# Antibody Fv variants against ThiS

The target is ThiS from Vibrionaceae, a small sulfur-carrier protein of thiamine biosynthesis. The site takes in a short helix, the loops on either side of it and the neighboring strands near the N-terminus.

Target sequence: MTTTTAIQIRVNDKPVEIPADDTTLSALLTQLAMPLDATAVALNDEIVARSAWDATVLSAGDRIALFQAIAGG

Starting Fv: VH: EVQLVQSGAEVKKPGESLKISCKGSGYTDTIYNDGWVRQMPGKGLEWMGIINPDFDVIRYSPSFQGQVTISADKSITTAYLQWSSLKASDTAMYYCARKGVGLDGSKFALWGQGTLVTVSS VL: DIVMTQTPLSSPVTLGQPASISCRSSQSLVSLSGTNRLSWLQQRPGQPPRLLIYEASNRFSGVPDRFSGSGAGTDFTLKISRVEAEDVGVYYCMQNLEIPNTFGGGTKVEIK

Backbone model:
């Protein structure tokens, strides 16, 4: 295998492949350009507090729901 | 083969509106981020903002917030940059760049050829 | 915003000799996964930017091995081991850790 592999997850019902060596919620939100201060996250139907995002490791098949507040433009 | 193709050069007068485009070609529909970069004549690169059309995320660099509008039409893989009222100081080359998500999420690998916008009285 | 500072501003080089470009960031560019979110771009005269190096040290596909990146944290270097005529242009570092992304001021490489 190459130096990078991917896992497949679902984000708002869309398939997303993320690098297997960078599988935290924080990494996902950054790759999607999400505003970290204005985003709420549920992982497999359970809300994940922002303080836990850096430590929350994603697995293949995980379902992530993202909710974004409009920050004023 | 994947590439970004931008709309052609524009010559405009102050106060006029303008919308320029950046279209991906040869690419399957995937989740990606498009960024816009300004290069004023003889100057360096300045990041203007980024859009993720799949999640309706638009983020502007502070100096461009309220100065331009970034938008996209995901169905034709096209991003847009627009001004409601151009100023002479908007004269610049404008580039788009595309970053993937996942395996390609750490790099802006695709760059458009640039769109020269000239705004003069 | 993360400020990126490049030195030198201009690097005139004799053909076949090395060139070295420095980039410093106002904050660490290390992501939570331990990767350095620093890219190097090349802009040849009259052309759009193109990616040379990503994650500080990874050469992008099709980039000659005379280009190498190194460094970590806040201090990064792009080296061209043997400058060729096609290497003339302006080189930019860019951080891709935080939005807004930011560029260094650029380093012009030219043949003397």
């Amino acid at each position: 295998m190459t130096t990078t592999t991917a896992i497949q997850i679902r984000v708002n019902d869309k398939p997303v492949e993320i690098p297997a060596d960078d599988t935290t919620l924080s990494a996902l939100l950054t790759q999607l350009a999400m505003p970290l201060d204005a985003t709420a996250v549920a992982l497999n139907d359970e809300i994940v507090a922002r303080s836990a995002w850096d430590a929350t490791v994603l697995s293949a098949g995980d379902r992530i729901a993202l909710f974004q507040a409009i920050a004023g433009g | 083969e994947v590439q970004l193709v931008q709309s052609g050069a524009e010559v405009k007068k102050p106060g006029e509106s303008l919308k320029i485009s950046c279209k991906g070609s040869g690419y399957t529909d995937t989740i990606y981020n498009d960024g816009w970069v300004r290069q004023m004549p003889g100057k360096g690169l300045e990041w203007m903002g980024i859009i993720n059309p799949d999640f309706d995320v638009i983020r502007y660099s502070p100096s461009f917030q309220g100065q331009v509008t970034i938008s996209a039409d995901k169905s034709i893989t096209t991003a847009y940059l627009q001004w409601s009222s151009l100023k002479a100081s908007d004269t610049a080359m404008y580039y788009c760049a595309r970053k993937g998500v996942g395996l390609d999420g750490s790099k802006f690998a695709l760059w458009g050829q640039g769109t020269l916008v000239t705004v003069s009285s | 915003d993360i400020v990126m500072t490049q030195t030198p501003l201009s690097s005139p080089v004799t053909l076949g000799q090395p060139a070295s470009i420095s980039c410093r960031s106002s904050q660490s560019l290390v992501s939570l996964s331990g990767t350095n979110r620093l890219s190097w771009l090349q802009q040849r005269p009259g052309q759009p930017p193109r990616l040379l190096i990503y994650e500080a040290s990874n050469r992008f596909s099709g980039v000659p091995d005379r280009f190498s990146g190194s460094g970590a944290g806040t201090d990064f270097t792009l080296k061209i081991s043997r400058v060729e005529a096609e290497d003339v242009g302006v080189y930019y570092c860019m951080q891709n850790l935080e939005i807004p992304n930011t560029f260094g001021g650029g380093t012009k490489v030219e043949i003397k």

Every structure and binding effect here is a computed prediction, not a measurement. Residues are numbered sequentially along each chain, without an antibody numbering scheme.

At the start, the heavy chain hydrogen-bonds to the target backbone from Q31 to M34, where the helix runs into a loop, and heavy-chain G102 pairs backbone to backbone with target E17. The light chain meets target D22, A33 and D54.

Variant 1. Heavy-chain R59V is paired with light-chain I99Y. In CDR-H2, R59 hydrogen-bonds to the backbone of target A33 and M34 and rests against P35, while I99 in CDR-L3 contacts target A33. Our model suggests that the pair hinders recognition of the target, so the start remains the running best. No reliable pose emerges. Valine cannot supply arginine's hydrogen bonds, but the bulkier tyrosine could also be responsible.

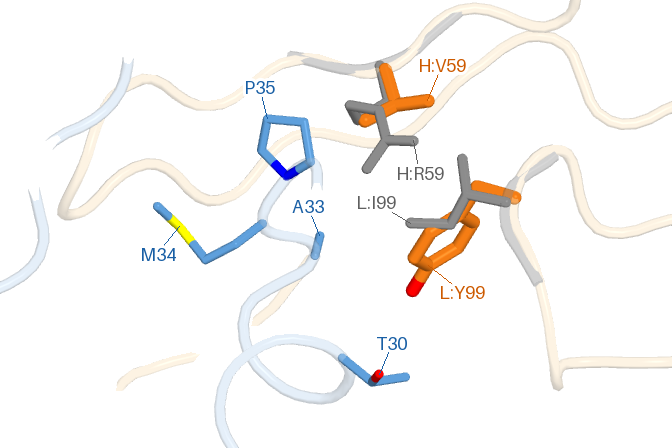
Heavy-chain R59V and light-chain I99Y overlaid on the earlier pose, with old side chains gray, new ones orange and target T30, A33, M34 and P35 blue. Only one of the repeated predictions is pictured each time, with dashes for its possible hydrogen bonds; a bond that most other predictions lack is treated as absent in the text.

Variant 2. Heavy-chain N33A and L103I come together. N33 in CDR-H1 hydrogen-bonds to the backbone of target Q31, and L103 in CDR-H3 lies against target A6 and P19. The pair is worth a look because it is predicted to impair binding, and it is dropped. The placement is uncertain; losing the amide or moving the leucine's branch point could each matter.

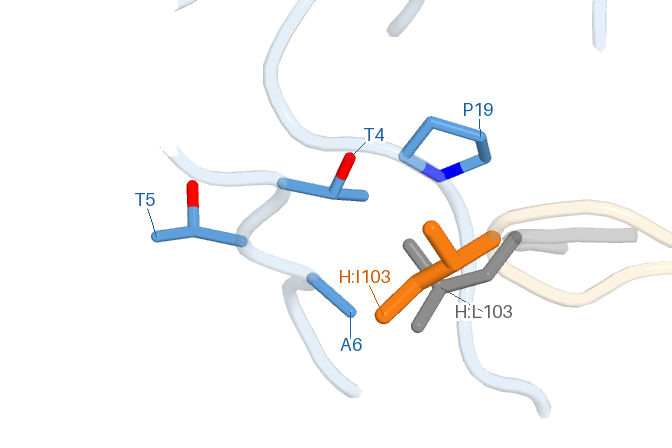
Heavy-chain L103I beside target T4, T5, A6 and P19.

Variant 3. The mutations are heavy-chain F55S and K99R. F55 in CDR-H2 sits against target V11, N12 and L32, whereas K99 in CDR-H3 only grazes target Q31. As modeled, the combination appears to impair binding and is set aside. The new contacts are unresolved. Serine would give up a largely hydrophobic contact, though its effect cannot be separated from the arginine's.

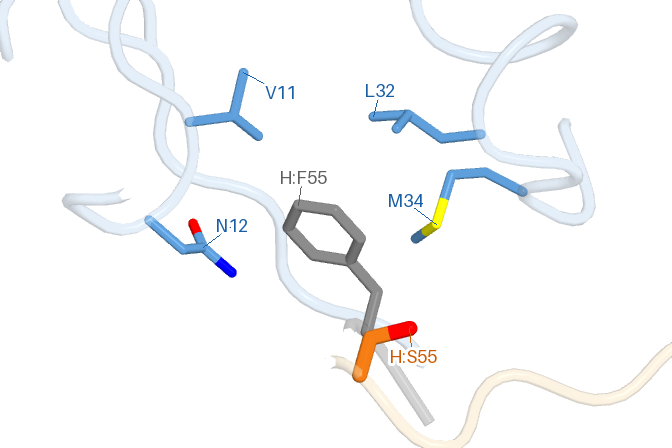
Heavy-chain F55S overlaid on the earlier pose, with target V11, N12, L32 and M34.

Variant 4. Heavy-chain N33L replaces the amide bonded to target Q31, and light-chain R37K alters the CDR-L1 salt bridge to target D22. For this pair, predicted binding is lower, and neither is kept. There is no dependable structure, but leucine's side chain cannot hydrogen-bond, and lysine may meet the carboxylate less well than arginine.

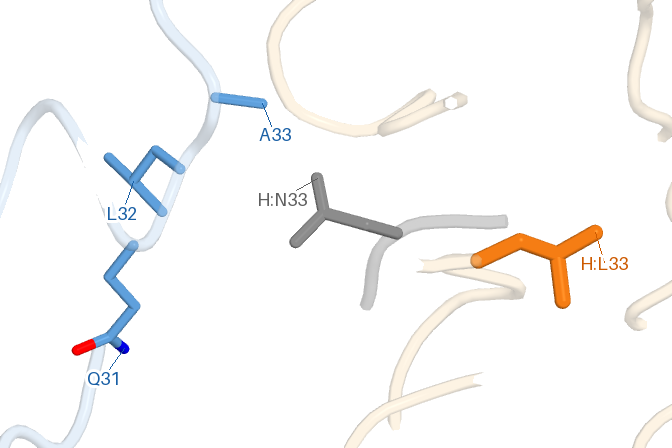
Heavy-chain N33L beside target Q31, L32 and A33.

Variant 5. Light-chain L32S changes a CDR-L1 leucine that leans on target D54. By prediction, it likely makes the Fv a tighter binder, and this becomes the running best. The serine hydrogen-bonds to target T24, so a small hydroxyl seems to suit this polar patch better than a hydrocarbon beside a carboxylate. The gain comes even though heavy-chain D54 loses its salt bridge to target K14 and heavy-chain F55 leaves target N12.

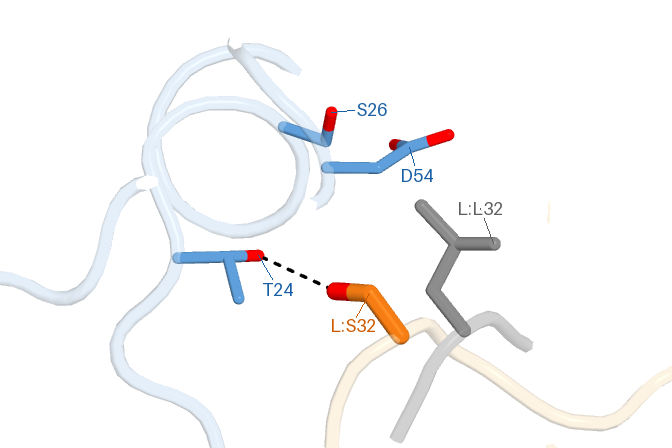
Light-chain L32S with target T24, S26 and D54.

Variant 6. Light-chain S32E and S33K replace adjacent serines that hydrogen-bond to target T24 and D22, respectively. Our model suggests that they greatly hinder recognition, so both serines stay. The variant cannot be placed with confidence. Although lysine near an aspartate looks attractive, long charged side chains may fit poorly where short hydroxyls already reach the target.

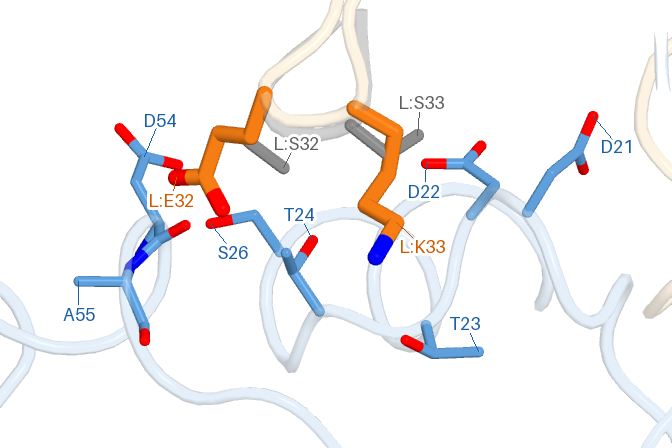
Light-chain S32E and S33K overlaid on the earlier pose, near target D21 to T24, S26 and D54.

Variant 7. Heavy-chain R59I alone replaces the arginine that holds the backbone of target A33 and M34 and covers P35. It deserves attention because it sharply impairs predicted binding, and R59 is retained. No trustworthy pose results, but this time the cost belongs to one mutation, plausibly because isoleucine has neither the reach nor the hydrogen-bond donors.

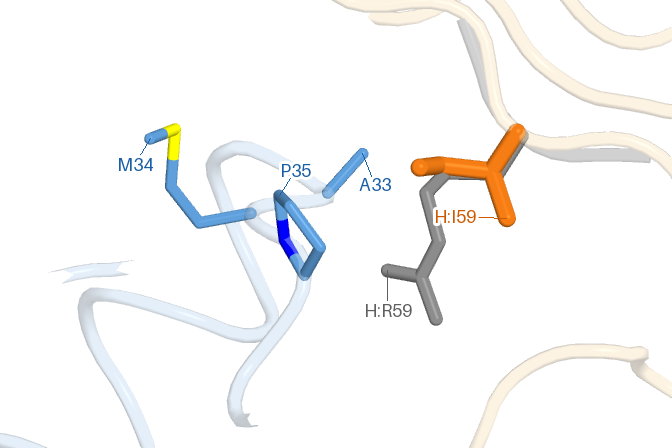
Heavy-chain R59I overlaid on the earlier pose, with target A33, M34 and P35.

Variant 8. Heavy-chain I31L accompanies light-chain S32K. I31 in CDR-H1 brushes target P15, V16 and L32, while the serine bonds to target T24. The modeled pair appears to impair binding severely and is dropped. Its geometry is uncertain. A second setback with a long charged residue at light-chain 32 suggests a preference for serine, though neither variant isolates that change.

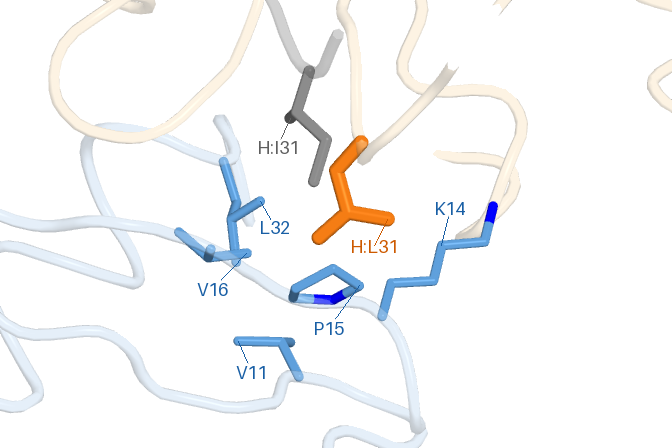
Heavy-chain I31L among target V11, K14, P15, V16 and L32.

Variant 9. Heavy-chain N33L returns, now with light-chain N58F. N33 bonds to the backbone of target Q31, and N58 in CDR-L2 has no persistent contact. For this combination, computed binding is much lower, and the running best stands. Without a settled pose, the missing bond to Q31 is the natural suspect, but the phenylalanine may contribute.

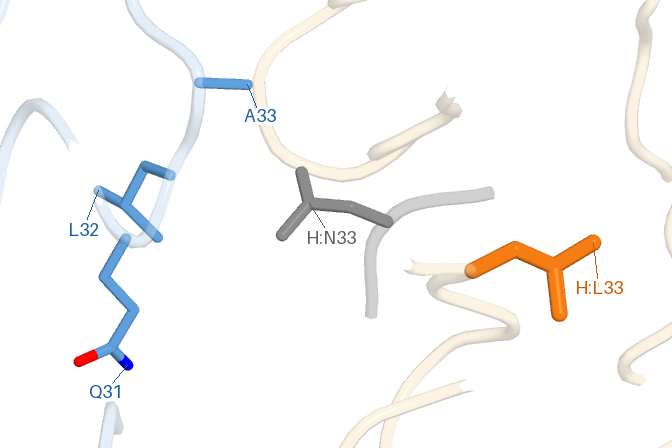
Heavy-chain N33L with target Q31, L32 and A33.

Variant 10. Heavy-chain S106W in CDR-H3 and light-chain N96L in CDR-L3 change two residues that make no lasting contact with the target. The pair is expected to make a far tighter binder than the running best, and both mutations are carried forward. W106 lies across target A27, T30 and Q31 on the helix and hydrogen-bonds to target D22, while L96 just grazes target T30. Heavy-chain K99 gains a bond to the backbone of target Q31, although light-chain E55 now sits near the like charge of target D22. The indole, offering both a broad face and a donor, plausibly explains much of the gain, but it is never tested alone.

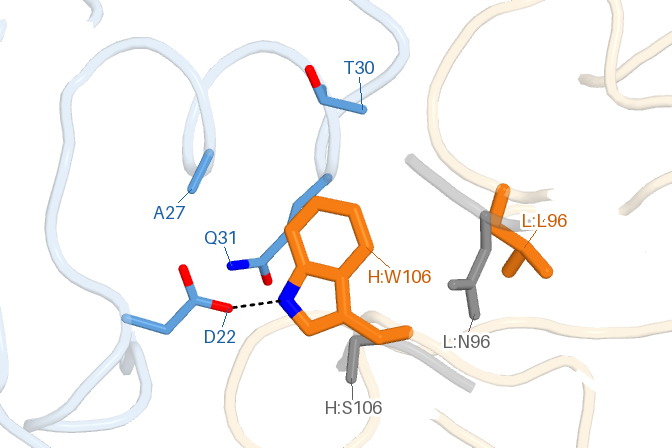
Heavy-chain S106W and light-chain N96L with target D22, A27, T30 and Q31.

Variant 11. Heavy-chain N33F puts a ring in place of the amide bonded to target Q31. Our model suggests that it strongly hinders recognition, and it is rejected. The phenylalanine contacts target L32, but the Q31 bond is gone. Heavy-chain N52 also loses its bond to target L32, and heavy-chain R59 releases target M34 and P35. The extra bulk seems to disturb the whole network at the helix end.

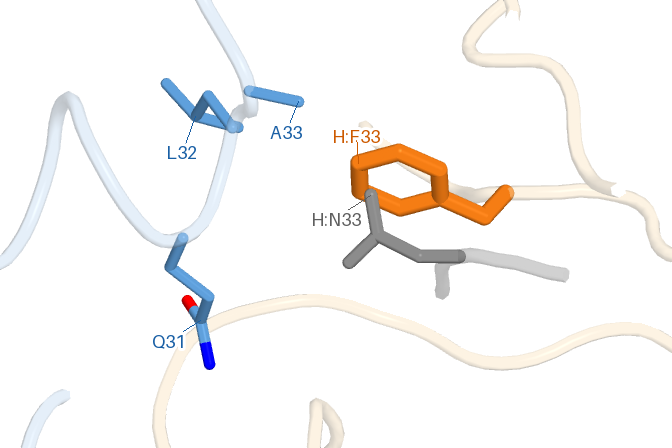
Heavy-chain N33F beside target Q31, L32 and A33.

Variant 12. Heavy-chain R59K comes with heavy-chain G105A. The arginine engages target A33 through P35, and the CDR-H3 glycine scarcely reaches target Q31. The pair merits a look because it greatly impairs predicted binding, and neither is kept. A105 settles against Q31, but K59 finds no stable partner. Positive charge alone apparently cannot replace the guanidinium's hydrogen bonds, though alanine might also strain its loop.

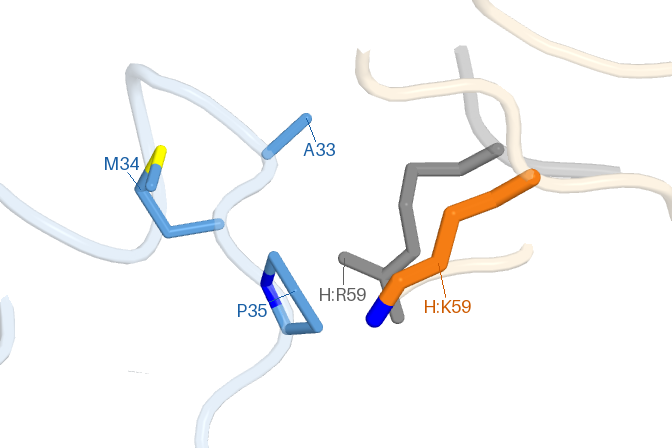
Heavy-chain R59K beside target A33, M34 and P35.

Variant 13. Heavy-chain R59M and L103Y change that same arginine and the leucine now lying on target T4, A6 and P19. In the model they appear to impair binding severely, and both are dropped. M59 keeps the P35 contact without the backbone bonds, and Y103 only skims P19. Heavy-chain N33 loses its bond to target Q31, heavy-chain K74 approaches the like-charged target K14, and nearby hydrophobic contacts shuffle. This suggests a shifted fit that either mutation could cause.

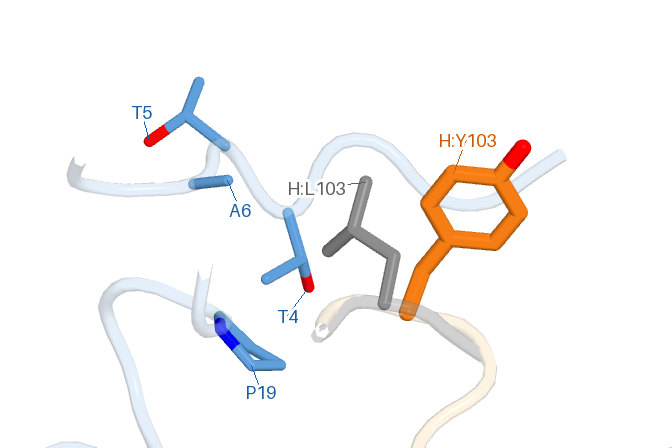
Heavy-chain L103Y beside target T4, T5, A6 and P19.

Variant 14. Heavy-chain N33S shortens the side chain bonded to target Q31 while keeping it polar. For this mutation, predicted binding is lower, so N33 stays. The new serine makes no consistent contact, and bonds gained from light-chain S33 to target T23 and T24 do not compensate. The heavy-chain position appears to need asparagine's reach as well as its polarity.

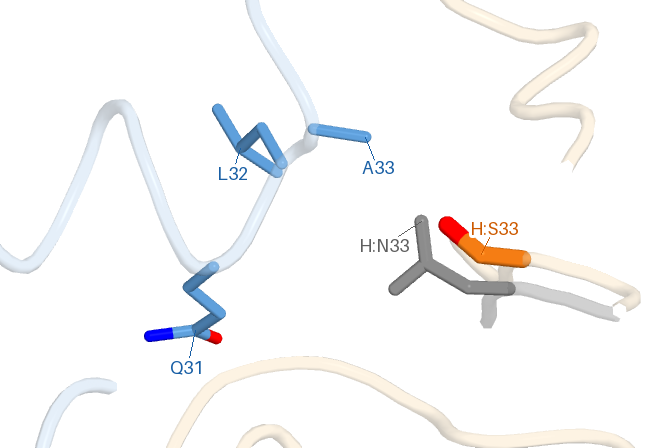
Heavy-chain N33S beside target Q31, L32 and A33.

Variant 15. Light-chain T35F in CDR-L1 and N58D in CDR-L2 alter residues in glancing contact with target D22 and T2, respectively. Together they likely make a tighter binder, as computed, and become the running best. F35 rests on target M1, D21 and D22, and D58 hydrogen-bonds to target T2. Extending the interface toward the N-terminus probably helps, although neither mutation can be credited separately.

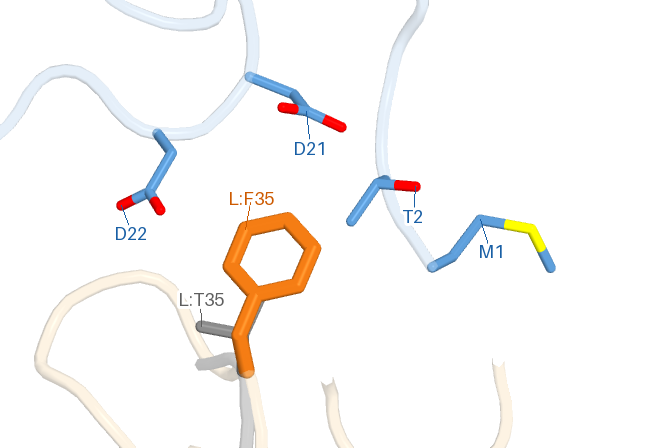
Light-chain T35F with target M1, T2, D21 and D22.

The best design overall is variant 15, which carries heavy-chain S106W and light-chain L32S, T35F, N58D and N96L. Its predicted binding is far better than the start's, and its interface is modeled with confidence.

Final Fv: VH: EVQLVQSGAEVKKPGESLKISCKGSGYTDTIYNDGWVRQMPGKGLEWMGIINPDFDVIRYSPSFQGQVTISADKSITTAYLQWSSLKASDTAMYYCARKGVGLDGWKFALWGQGTLVTVSS VL: DIVMTQTPLSSPVTLGQPASISCRSSQSLVSSSGFNRLSWLQQRPGQPPRLLIYEASDRFSGVPDRFSGSGAGTDFTLKISRVEAEDVGVYYCMQLLEIPNTFGGGTKVEIK

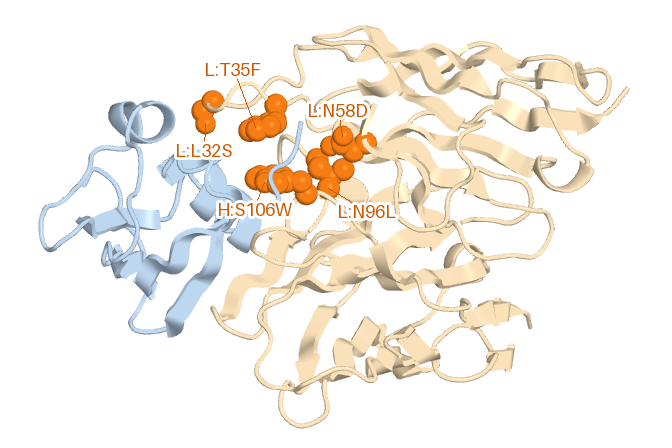
The final complex, with the target pale blue, the binder pale orange and side chains that differ from the start as orange spheres.

The predictions favor a binder that hydrogen-bonds to the target backbone from Q31 to M34 through heavy-chain N33, N52 and R59. Every replacement tried at N33 or R59 belongs to a poorer variant, and single mutations support the preference at both. Around these bonds, the favored designs keep hydrophobic heavy-chain F55 and L103 against the strands and place heavy-chain W106 on the helix, together with light-chain L96, though the evidence for each comes from paired mutations.

On the light chain, they favor small hydroxyls at 32 and 33 facing target T24 and D22, R37 pairing with target D22, and the F35 and D58 combination near the target's N-terminus. They argue against long charged residues at the two serines together, and against trading the heavy chain's hydrogen bonds at the helix end for hydrophobic bulk, a shorter polar group or charge alone.